The target is a HEPN domain-containing protein from Cytophagales.

Target sequence: MYDQKVNTTFDQADELFRIAQEELCKPEEDVVPYMVCRNAFKSVNKYLTAFLLKHGMDIHASMSLEVLLDACRQIDPAFNELNLNLLYSTGEKEDVWMDMGTVNEYIALAKQTRQMVGQEE

Starting binder: SSEEAEQENIKELLYDFVELLIKKAKRLKEKGEVTEEAIRRVRRYIRYVRSNVKDPEAREFFLNILESILSFLEN

The predicted pose of the binder on its target:
């Protein structure tokens, strides 16, 4: 029932993650941290959405990342090890001036999320 | 297509971004906190738009905003 939508959602997350990684790989003077972080954030949202869809959950556009993660934890306690607190403030005006340490943390969290969601084949 | 989806994503993110940047620029100016780093960042954003926004109308729209922000910060 949800297999095609799950796969499509996961592929969308992968595309967003790839875009974030490609931006980060540009010469440092050309990297726009905001673009890396926003695409990484969107990929995390899509990865968690794909996991919940795979488990039959109805996903609403209004669900925050915090709500999505809480739902994932109810299904699989392994998600208790995923700490997305850094991402909850994404979109606030201070994100315009992100430093590269923050950018790298966003990428690491997106990678960790992908690994957790993708291990179920 | 994948390129069309990527371009729509870039434009969506840029609409949010320039709105935040306008607010940030106003705050920096009001507090007398405009730095050389802030100006370098805006110039980088101008380069990003030139290189990554393929739609000429959208590109010009974002460039006009970013150039106005740059002028505001420099003066």
């Amino acid at each position: 029932m949800y297999d095609q939508k799950v796969n499509t959602t996961f592929d969308q997350a992968d595309e967003l993650f790839r875009i974030a990684q490609e931006e980060l790989c540009k010469p440092e003077e050309d990297v726009v941290p905001y673009m890396v972080c926003r695409n990484a954030f969107k990929s995390v949202n899509k990865y968690l959405t794909a996991f919940l869809l795979k488990h039959g959950m109805d996903i609403h556009a209004s669900m925050s990342l915090e709500v999505l993660l809480d739902a994932c934890r109810q299904i699989d306690p392994a998600f208790n090890e995923l700490n997305l607190n850094l991402l909850y403030s994404t979109g606030e005006k201070e994100d315009v001036w992100m430093d590269m340490g923050t950018v790298n943390e966003y990428i690491a969290l997106a990678k960790q999320t992908r690994q957790m969601v993708g291990q179920e084949e | 297509s994948s390129e069309e989806a990527e371009q729509e994503n870039i434009k969506e993110l840029l609409y949010d971004f320039v709105e935040l940047l306008i607010k940030k620029a106003k705050r920096l100016k009001e507090k007398g906190e405009v730095t050389e780093e802030a100006i370098r960042r805006v110039r980088r954003y101008i380069r990003y738009v030139r290189s990554n926004v393929k739609d000429p109308e959208a590109r010009e729209f974002f460039l006009n905003i970013l150039e106005s922000i740059l002028s505001f910060l420099e003066n």

Every structure and every effect on binding described here is predicted by computation rather than measured.

What happens when the starting binder takes the swaps L20S, R27V, L28A and R41L?

Prediction: The variant is strongly disfavored by the calculation, so the starting design remains the running best. In the binder's first helix, Leu20 lies against target Tyr34, Lys93 and Val96, whereas the small, polar serine only grazes Val96. Val27 gives up arginine's contact with target Lys93, and Ala28 loses a faint touch on target Trp97. Leu41, in the second helix, still meets that tryptophan. Lost packing probably contributes, though no single swap can be blamed.

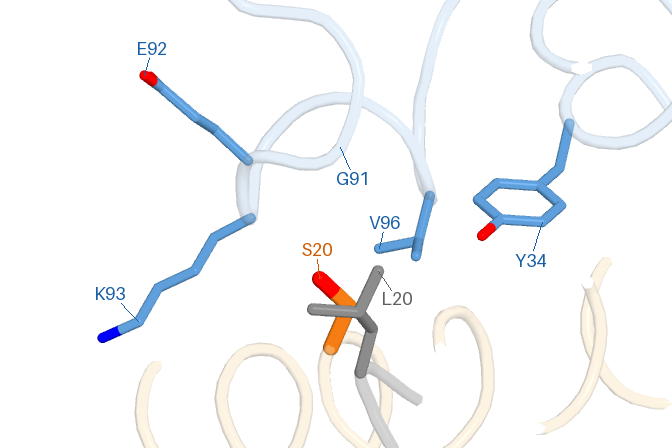
L20S beside target Tyr34, Lys93 and Val96, with the old side chain gray, the new one orange and target residues blue. Here and below, any dashes link polar atoms that lie close in one sampled model; only those that persist from model to model count as bonds in the text.

How do R44F and Y45I fare in the binder's second helix?

Prediction: They are predicted to impair binding and are dropped. Binder Arg44 hydrogen-bonds to the target backbone at Glu29 and Val31, which phenylalanine's side chain cannot do. Binder Tyr45 rests against target Val32 and Trp97 and bonds to the backbone of Val96, while isoleucine makes no lasting contact. Either loss could matter.

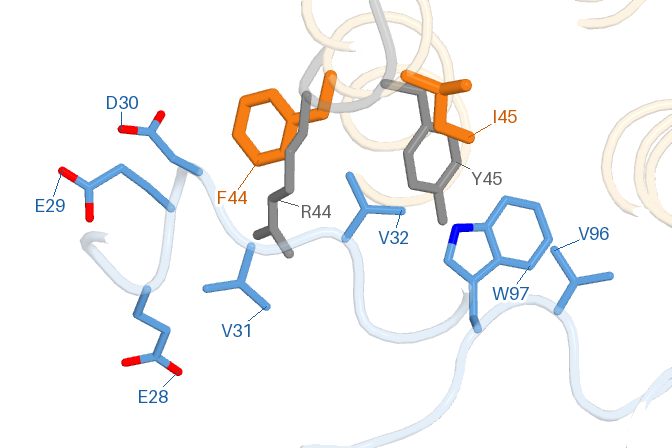
R44F and Y45I with target Glu29 to Val32, Val96 and Trp97.

What about reversing a charge with E6R, together with A38S?

Prediction: This pair is predicted to improve binding, and both swaps enter the running best. Binder Glu6 forms a salt bridge with target Arg18 but sits near the like-charged Glu15. Arginine instead pairs with target Glu15 and Glu22 and still touches Ile19, at the price of lying near Arg18. Binder position 38 only brushes target Trp97 either way. A better charge match is the likelier explanation, although the swaps are not tested apart.

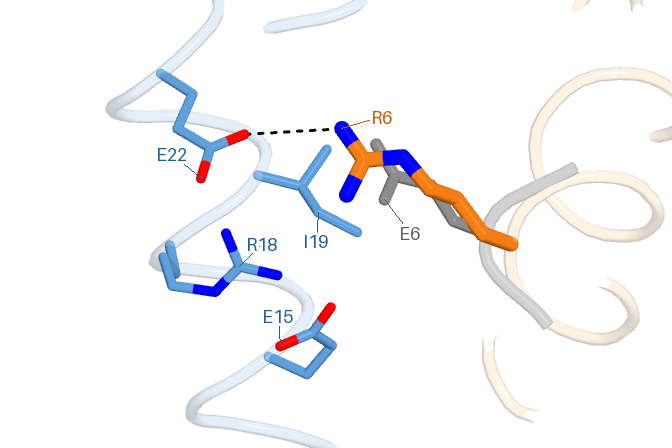
E6R among target Glu15, Arg18, Ile19 and Glu22.

What follows from L28F with R44E?

Prediction: The calculation strongly disfavors the variant, and neither swap is kept. Binder Phe28 gains packing against target Trp97. Glu44, however, loses arginine's backbone hydrogen bonds and brings a negative charge toward target Glu29 and Asp30, which plausibly outweighs the gain.

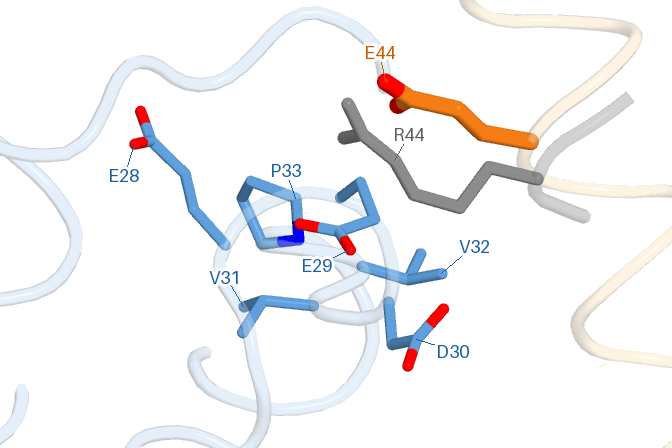
R44E beside the target stretch from Glu28 to Pro33.

How does R44F do when paired with D16G?

Prediction: The pair is predicted to be very harmful and is set aside. Binder Phe44 lies along target Glu29 through Val32, but without arginine's hydrogen bonds, and binder Arg47 also loses its bond to that backbone. Asp16 has little target contact to lose, though glycine may loosen the binder's first helix.

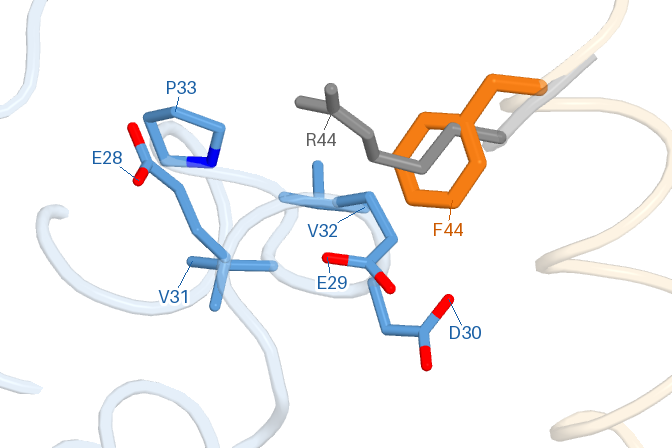
R44F with target Glu29, Asp30, Val31 and Val32.

What do E12H and R47L do together?

Prediction: They are predicted to impair binding greatly, so the running best stands. Binder Glu12 loses its salt bridge to target Lys42, and binder Arg47 its links to target Asp30 and the Glu29 backbone. Neither replacement holds a contact. Binder Arg6 and Arg44 also lose their bonds to target Glu15 and Val31, respectively, so the cost may be spread across the interface.

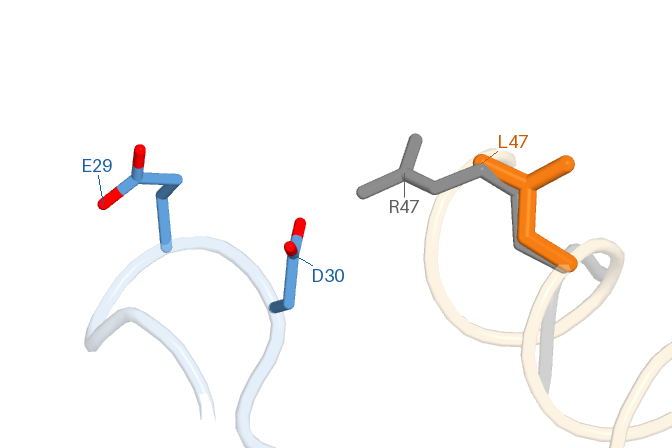
R47L next to target Glu29 and Asp30.

Where do E12D, D16I, L20I and R47H leave the design?

Prediction: This combination is strongly disfavored by the calculation and is not kept. The binder's shorter Asp12 retains its charge but no longer reaches target Lys42. Ile20 keeps only target Val96 from leucine's broader patch, and Ile16 scarcely meets the target. Binder His47 hydrogen-bonds to target Asp30 in place of a salt bridge. New hydrogen bonds to target Glu23 and Lys26 apparently do not compensate.

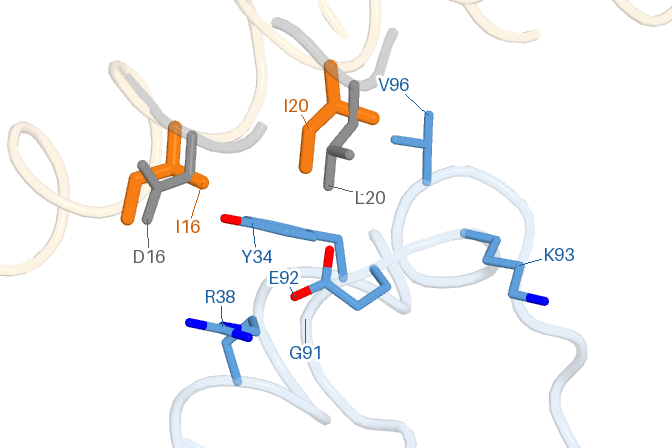
L20I and D16I near target Tyr34, Arg38, Lys93 and Val96.

What is the effect of L13F, L14E, S38L and R44D?

Prediction: The set is predicted to be very harmful and is discarded. Beforehand, binder Leu13 sits against target Met35 and Arg38, and binder Arg44 grips the acidic stretch around target Asp30, while positions 14 and 38 contribute little. The variant cannot be placed reliably on the target, so there are no new contacts to interpret. Repulsion of Asp44 and crowding by Phe13 are only possibilities.

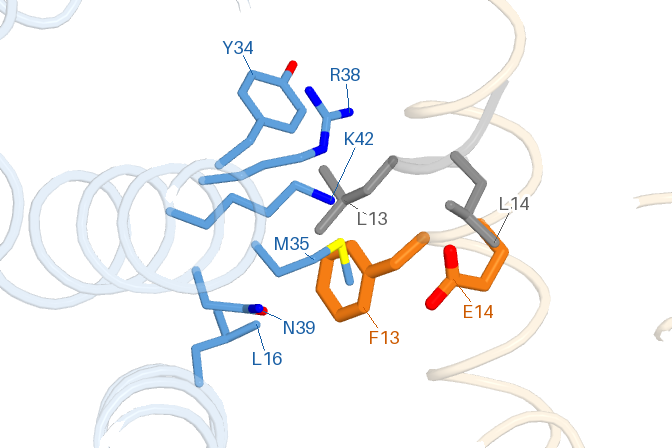
L13F and L14E with target Tyr34, Met35, Arg38 and Lys42.

How does the binder respond to L13I, F17P, L20T and R41E?

Prediction: The calculation disfavors these swaps, and none carries forward. Binder Ile13 adds target Tyr34 and Lys42 to leucine's contacts, but Pro17 loses phenylalanine's contact with target Val96 and may distort the helix. Thr20 trades some packing for a hydrogen bond to the target's Lys93 backbone. Binder Glu41 and Tyr45 are left without firm contact with target Trp97, another possible cost.

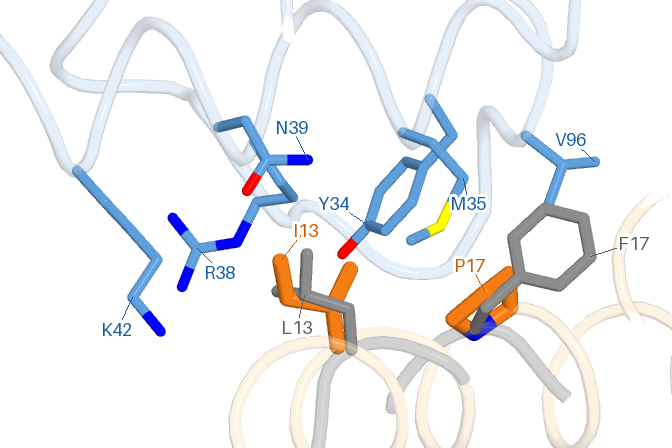
L13I and F17P beside target Tyr34, Met35, Arg38, Lys42 and Val96.

What comes of F17W, L21H, R44N and R47H?

Prediction: They are predicted to impair binding severely, leaving the running best unchanged. Binder Trp17 holds target Tyr34 but not Val96, while His21 keeps leucine's partners. Asn44 retains the bond to the target backbone at Glu29 but not Val31, and His47 makes no stable contact. Removing both arginines from beside an acidic patch is a plausible cause, despite new salt bridges elsewhere.

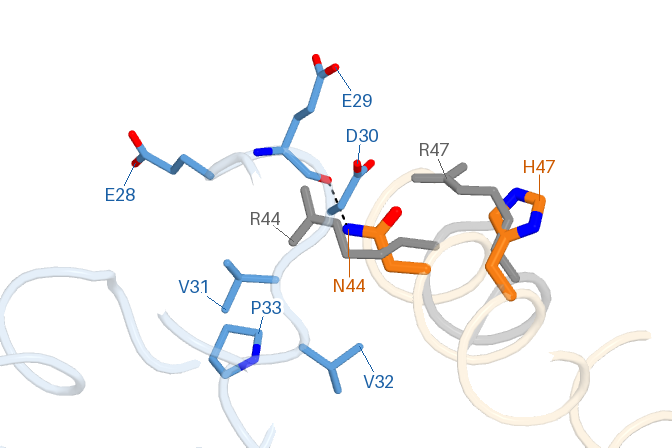
R44N and R47H along target Glu28 to Pro33.

What if the swaps are L13E and Y45W?

Prediction: The variant is predicted to be harmful and is dropped. Binder Glu13 keeps leucine's packing and adds salt bridges to target Arg38 and Lys42. Binder Trp45 shifts toward target Tyr34 and Met35, leaving Trp97 and the Val96 backbone. The contacts do not clearly explain the result, though stripping water from a charged side chain can cost more than its salt bridges return.

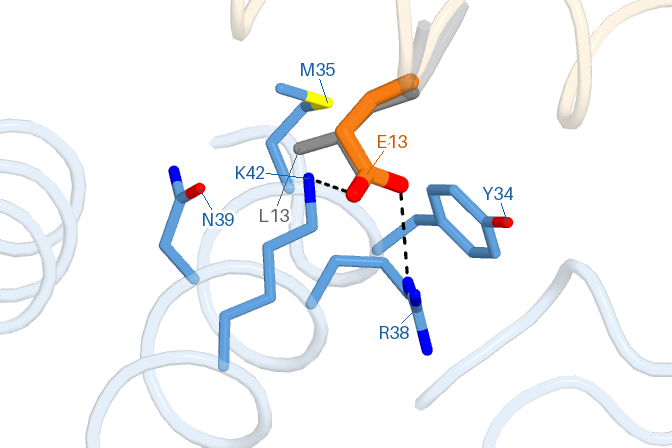
L13E with target Met35, Arg38 and Lys42.

How do S2K, L13I, R41K and Y45D work out?

Prediction: They are favored by the calculation, and all four join the running best. Binder Lys2 forms a salt bridge with target Glu15 where serine had no contact, while binder Arg6 lets go of that glutamate. Ile13 extends leucine's packing to target Tyr34 and Lys42. Around target Trp97, binder Lys41 maintains contact, Asp45 exchanges tyrosine's interactions for a hydrogen bond to the tryptophan, and Ser38 and Val42 now pack against it. Any of these may help, and L13I has already appeared in a disfavored variant.

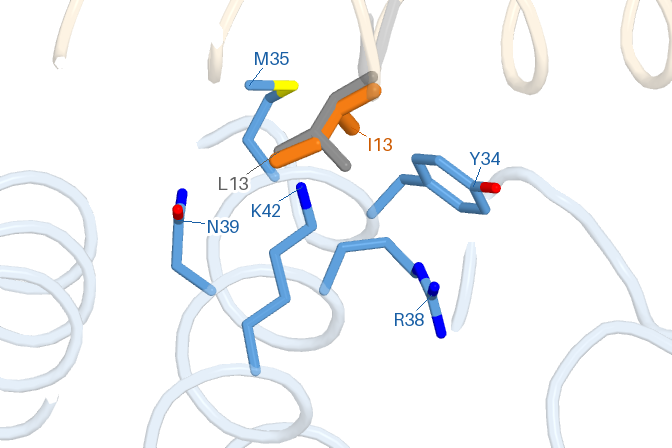
L13I among target Tyr34, Met35, Arg38 and Lys42.

What happens with L20P and R47S?

Prediction: The pair is predicted to be harmless but no help, so it is not adopted. Binder Pro20 keeps target Val96 and loses Tyr34. Ser47 gives up the links to target Glu29 and Asp30, but binder Arg40 picks up a bond to the Glu29 backbone, perhaps compensating. The contacts do not explain why a proline is tolerated in this helix.

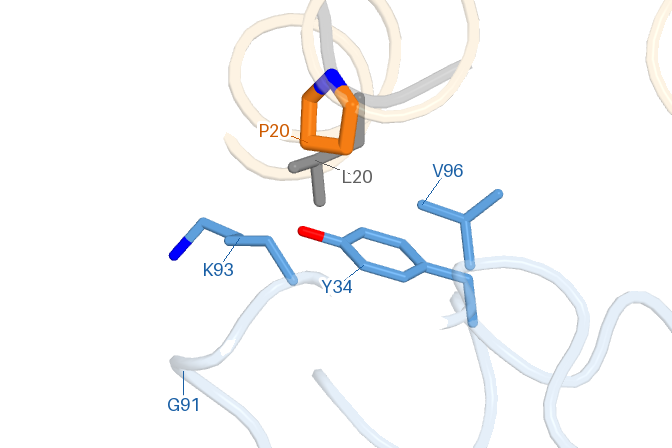
L20P near target Tyr34, Lys93 and Val96.

What do the larger rings of L14W and L20Y bring?

Prediction: Predicted binding is about the same, and the running best stays. Binder Trp14 settles against target Met35, which leucine only skims, and Tyr20 keeps leucine's contacts with target Tyr34 and Val96. There seems to be room for the bulk, but little reward.

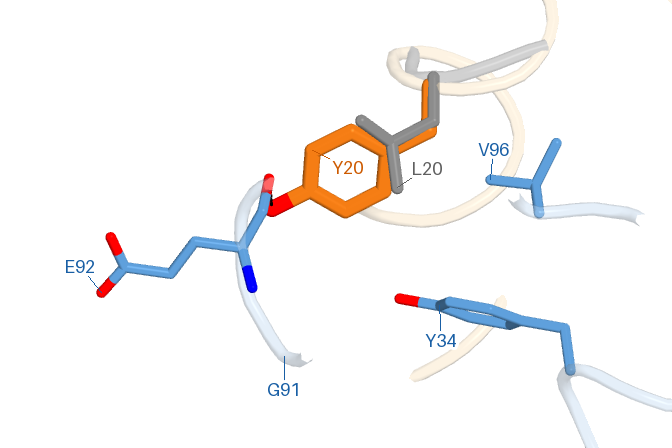
L20Y beside target Tyr34, Glu92 and Val96.

How does a variant with D16E, K41R, D45S and N52S compare?

Prediction: The calculation is essentially indifferent, and the swaps are left behind. The binder's longer Glu16 reaches target Tyr34 and Arg38, and Arg41 adds a hydrogen bond to the backbone of target Trp97. Ser45 loses aspartate's bond to that tryptophan, and Ser52 a faint contact with target Lys26. The gains and losses may cancel.

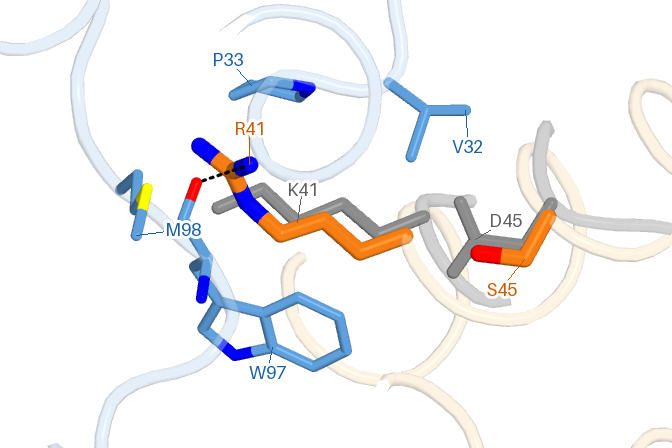
K41R and D45S with target Val32, Pro33, Trp97 and Met98.

What results from R44K with Y48V?

Prediction: These swaps are predicted to impair binding and are not kept. Binder Lys44 preserves the charge and the bond to the target's Val31 backbone, but not the packing against Asp30 and Val32. Binder Val48 touches those residues while losing tyrosine's reach to target Glu23 and Met35. Polar links to target Asp95 and Trp97 also disappear. Reduced coverage by either side chain could be responsible.

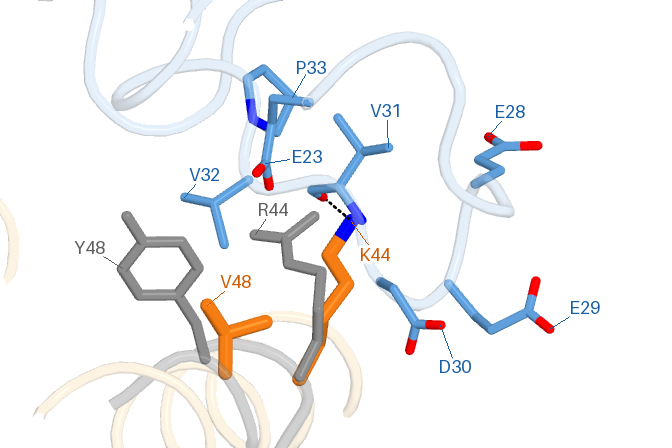
R44K and Y48V beside target Glu23 and Glu28 to Pro33.

What about E12M together with F17Y?

Prediction: They are predicted to be roughly neutral, so the running best is unchanged. Binder Tyr17 meets target Tyr34 and Val96 just as phenylalanine does. Met12 forfeits the salt bridge to target Lys42, and binder Asp45 loses its bond to target Trp97, suggesting that neither link is essential in this setting.

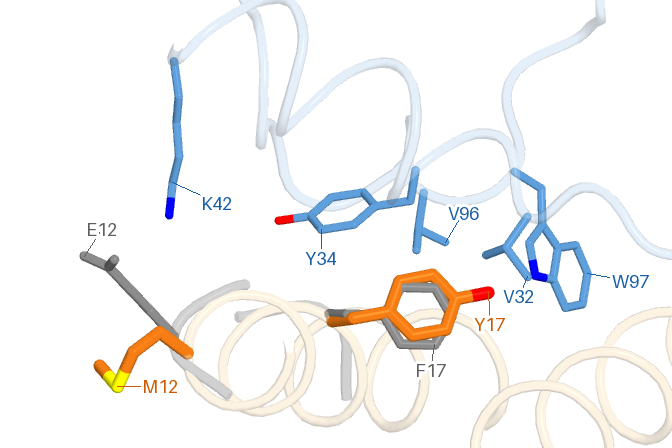
F17Y and E12M with target Tyr34, Lys42 and Val96.

The best design overall carries S2K, E6R, L13I, A38S, R41K and Y45D. It is favored over the start by the calculation, and its interface is modelled with confidence.

Final binder: SKEEARQENIKEILYDFVELLIKKAKRLKEKGEVTEESIRKVRRDIRYVRSNVKDPEAREFFLNILESILSFLEN

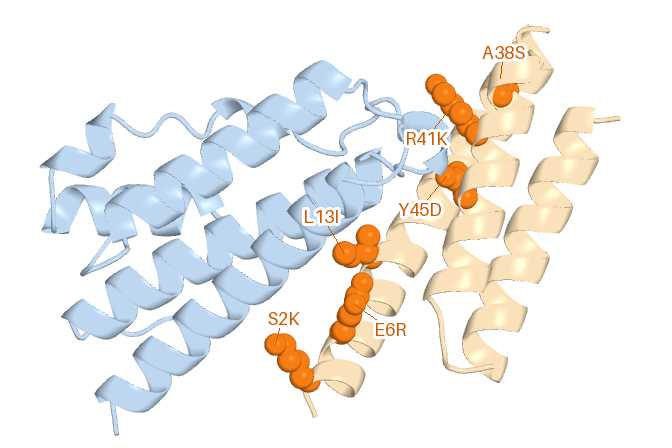
The final complex, with the target pale blue, the binder pale orange and side chains that differ from the start as orange spheres.

Since every variant combines swaps, what this target wants at each position is an inference. The predictions favor positive side chains facing its acidic patches: binder Lys2 and Arg6 toward target Glu15 and Glu22, and binder Arg44 along target Glu29 to Val32, where arginine offers charge, packing and backbone hydrogen bonding. Every variant that replaces Arg44 is disfavored. Binder Arg47 and Glu12 add salt bridges to target Asp30 and Lys42, although each is lost in one variant without net predicted cost.

The predictions also favor hydrophobic cover of target Val32, Tyr34, Met35 and Val96, supplied by an aliphatic side chain at binder position 13, aromatic rings at 17 and 48, and leucine at the more tolerant position 20. Target Trp97 is surrounded by binder Leu21, Lys24, Leu28, Ser38, Lys41 and Val42, and in that setting a small polar residue suffices at 45. The changes to avoid are those seen in disfavored variants: acidic or aromatic residues at 44, removing Glu12 and Arg47 together, and thinning the packing at several positions at once.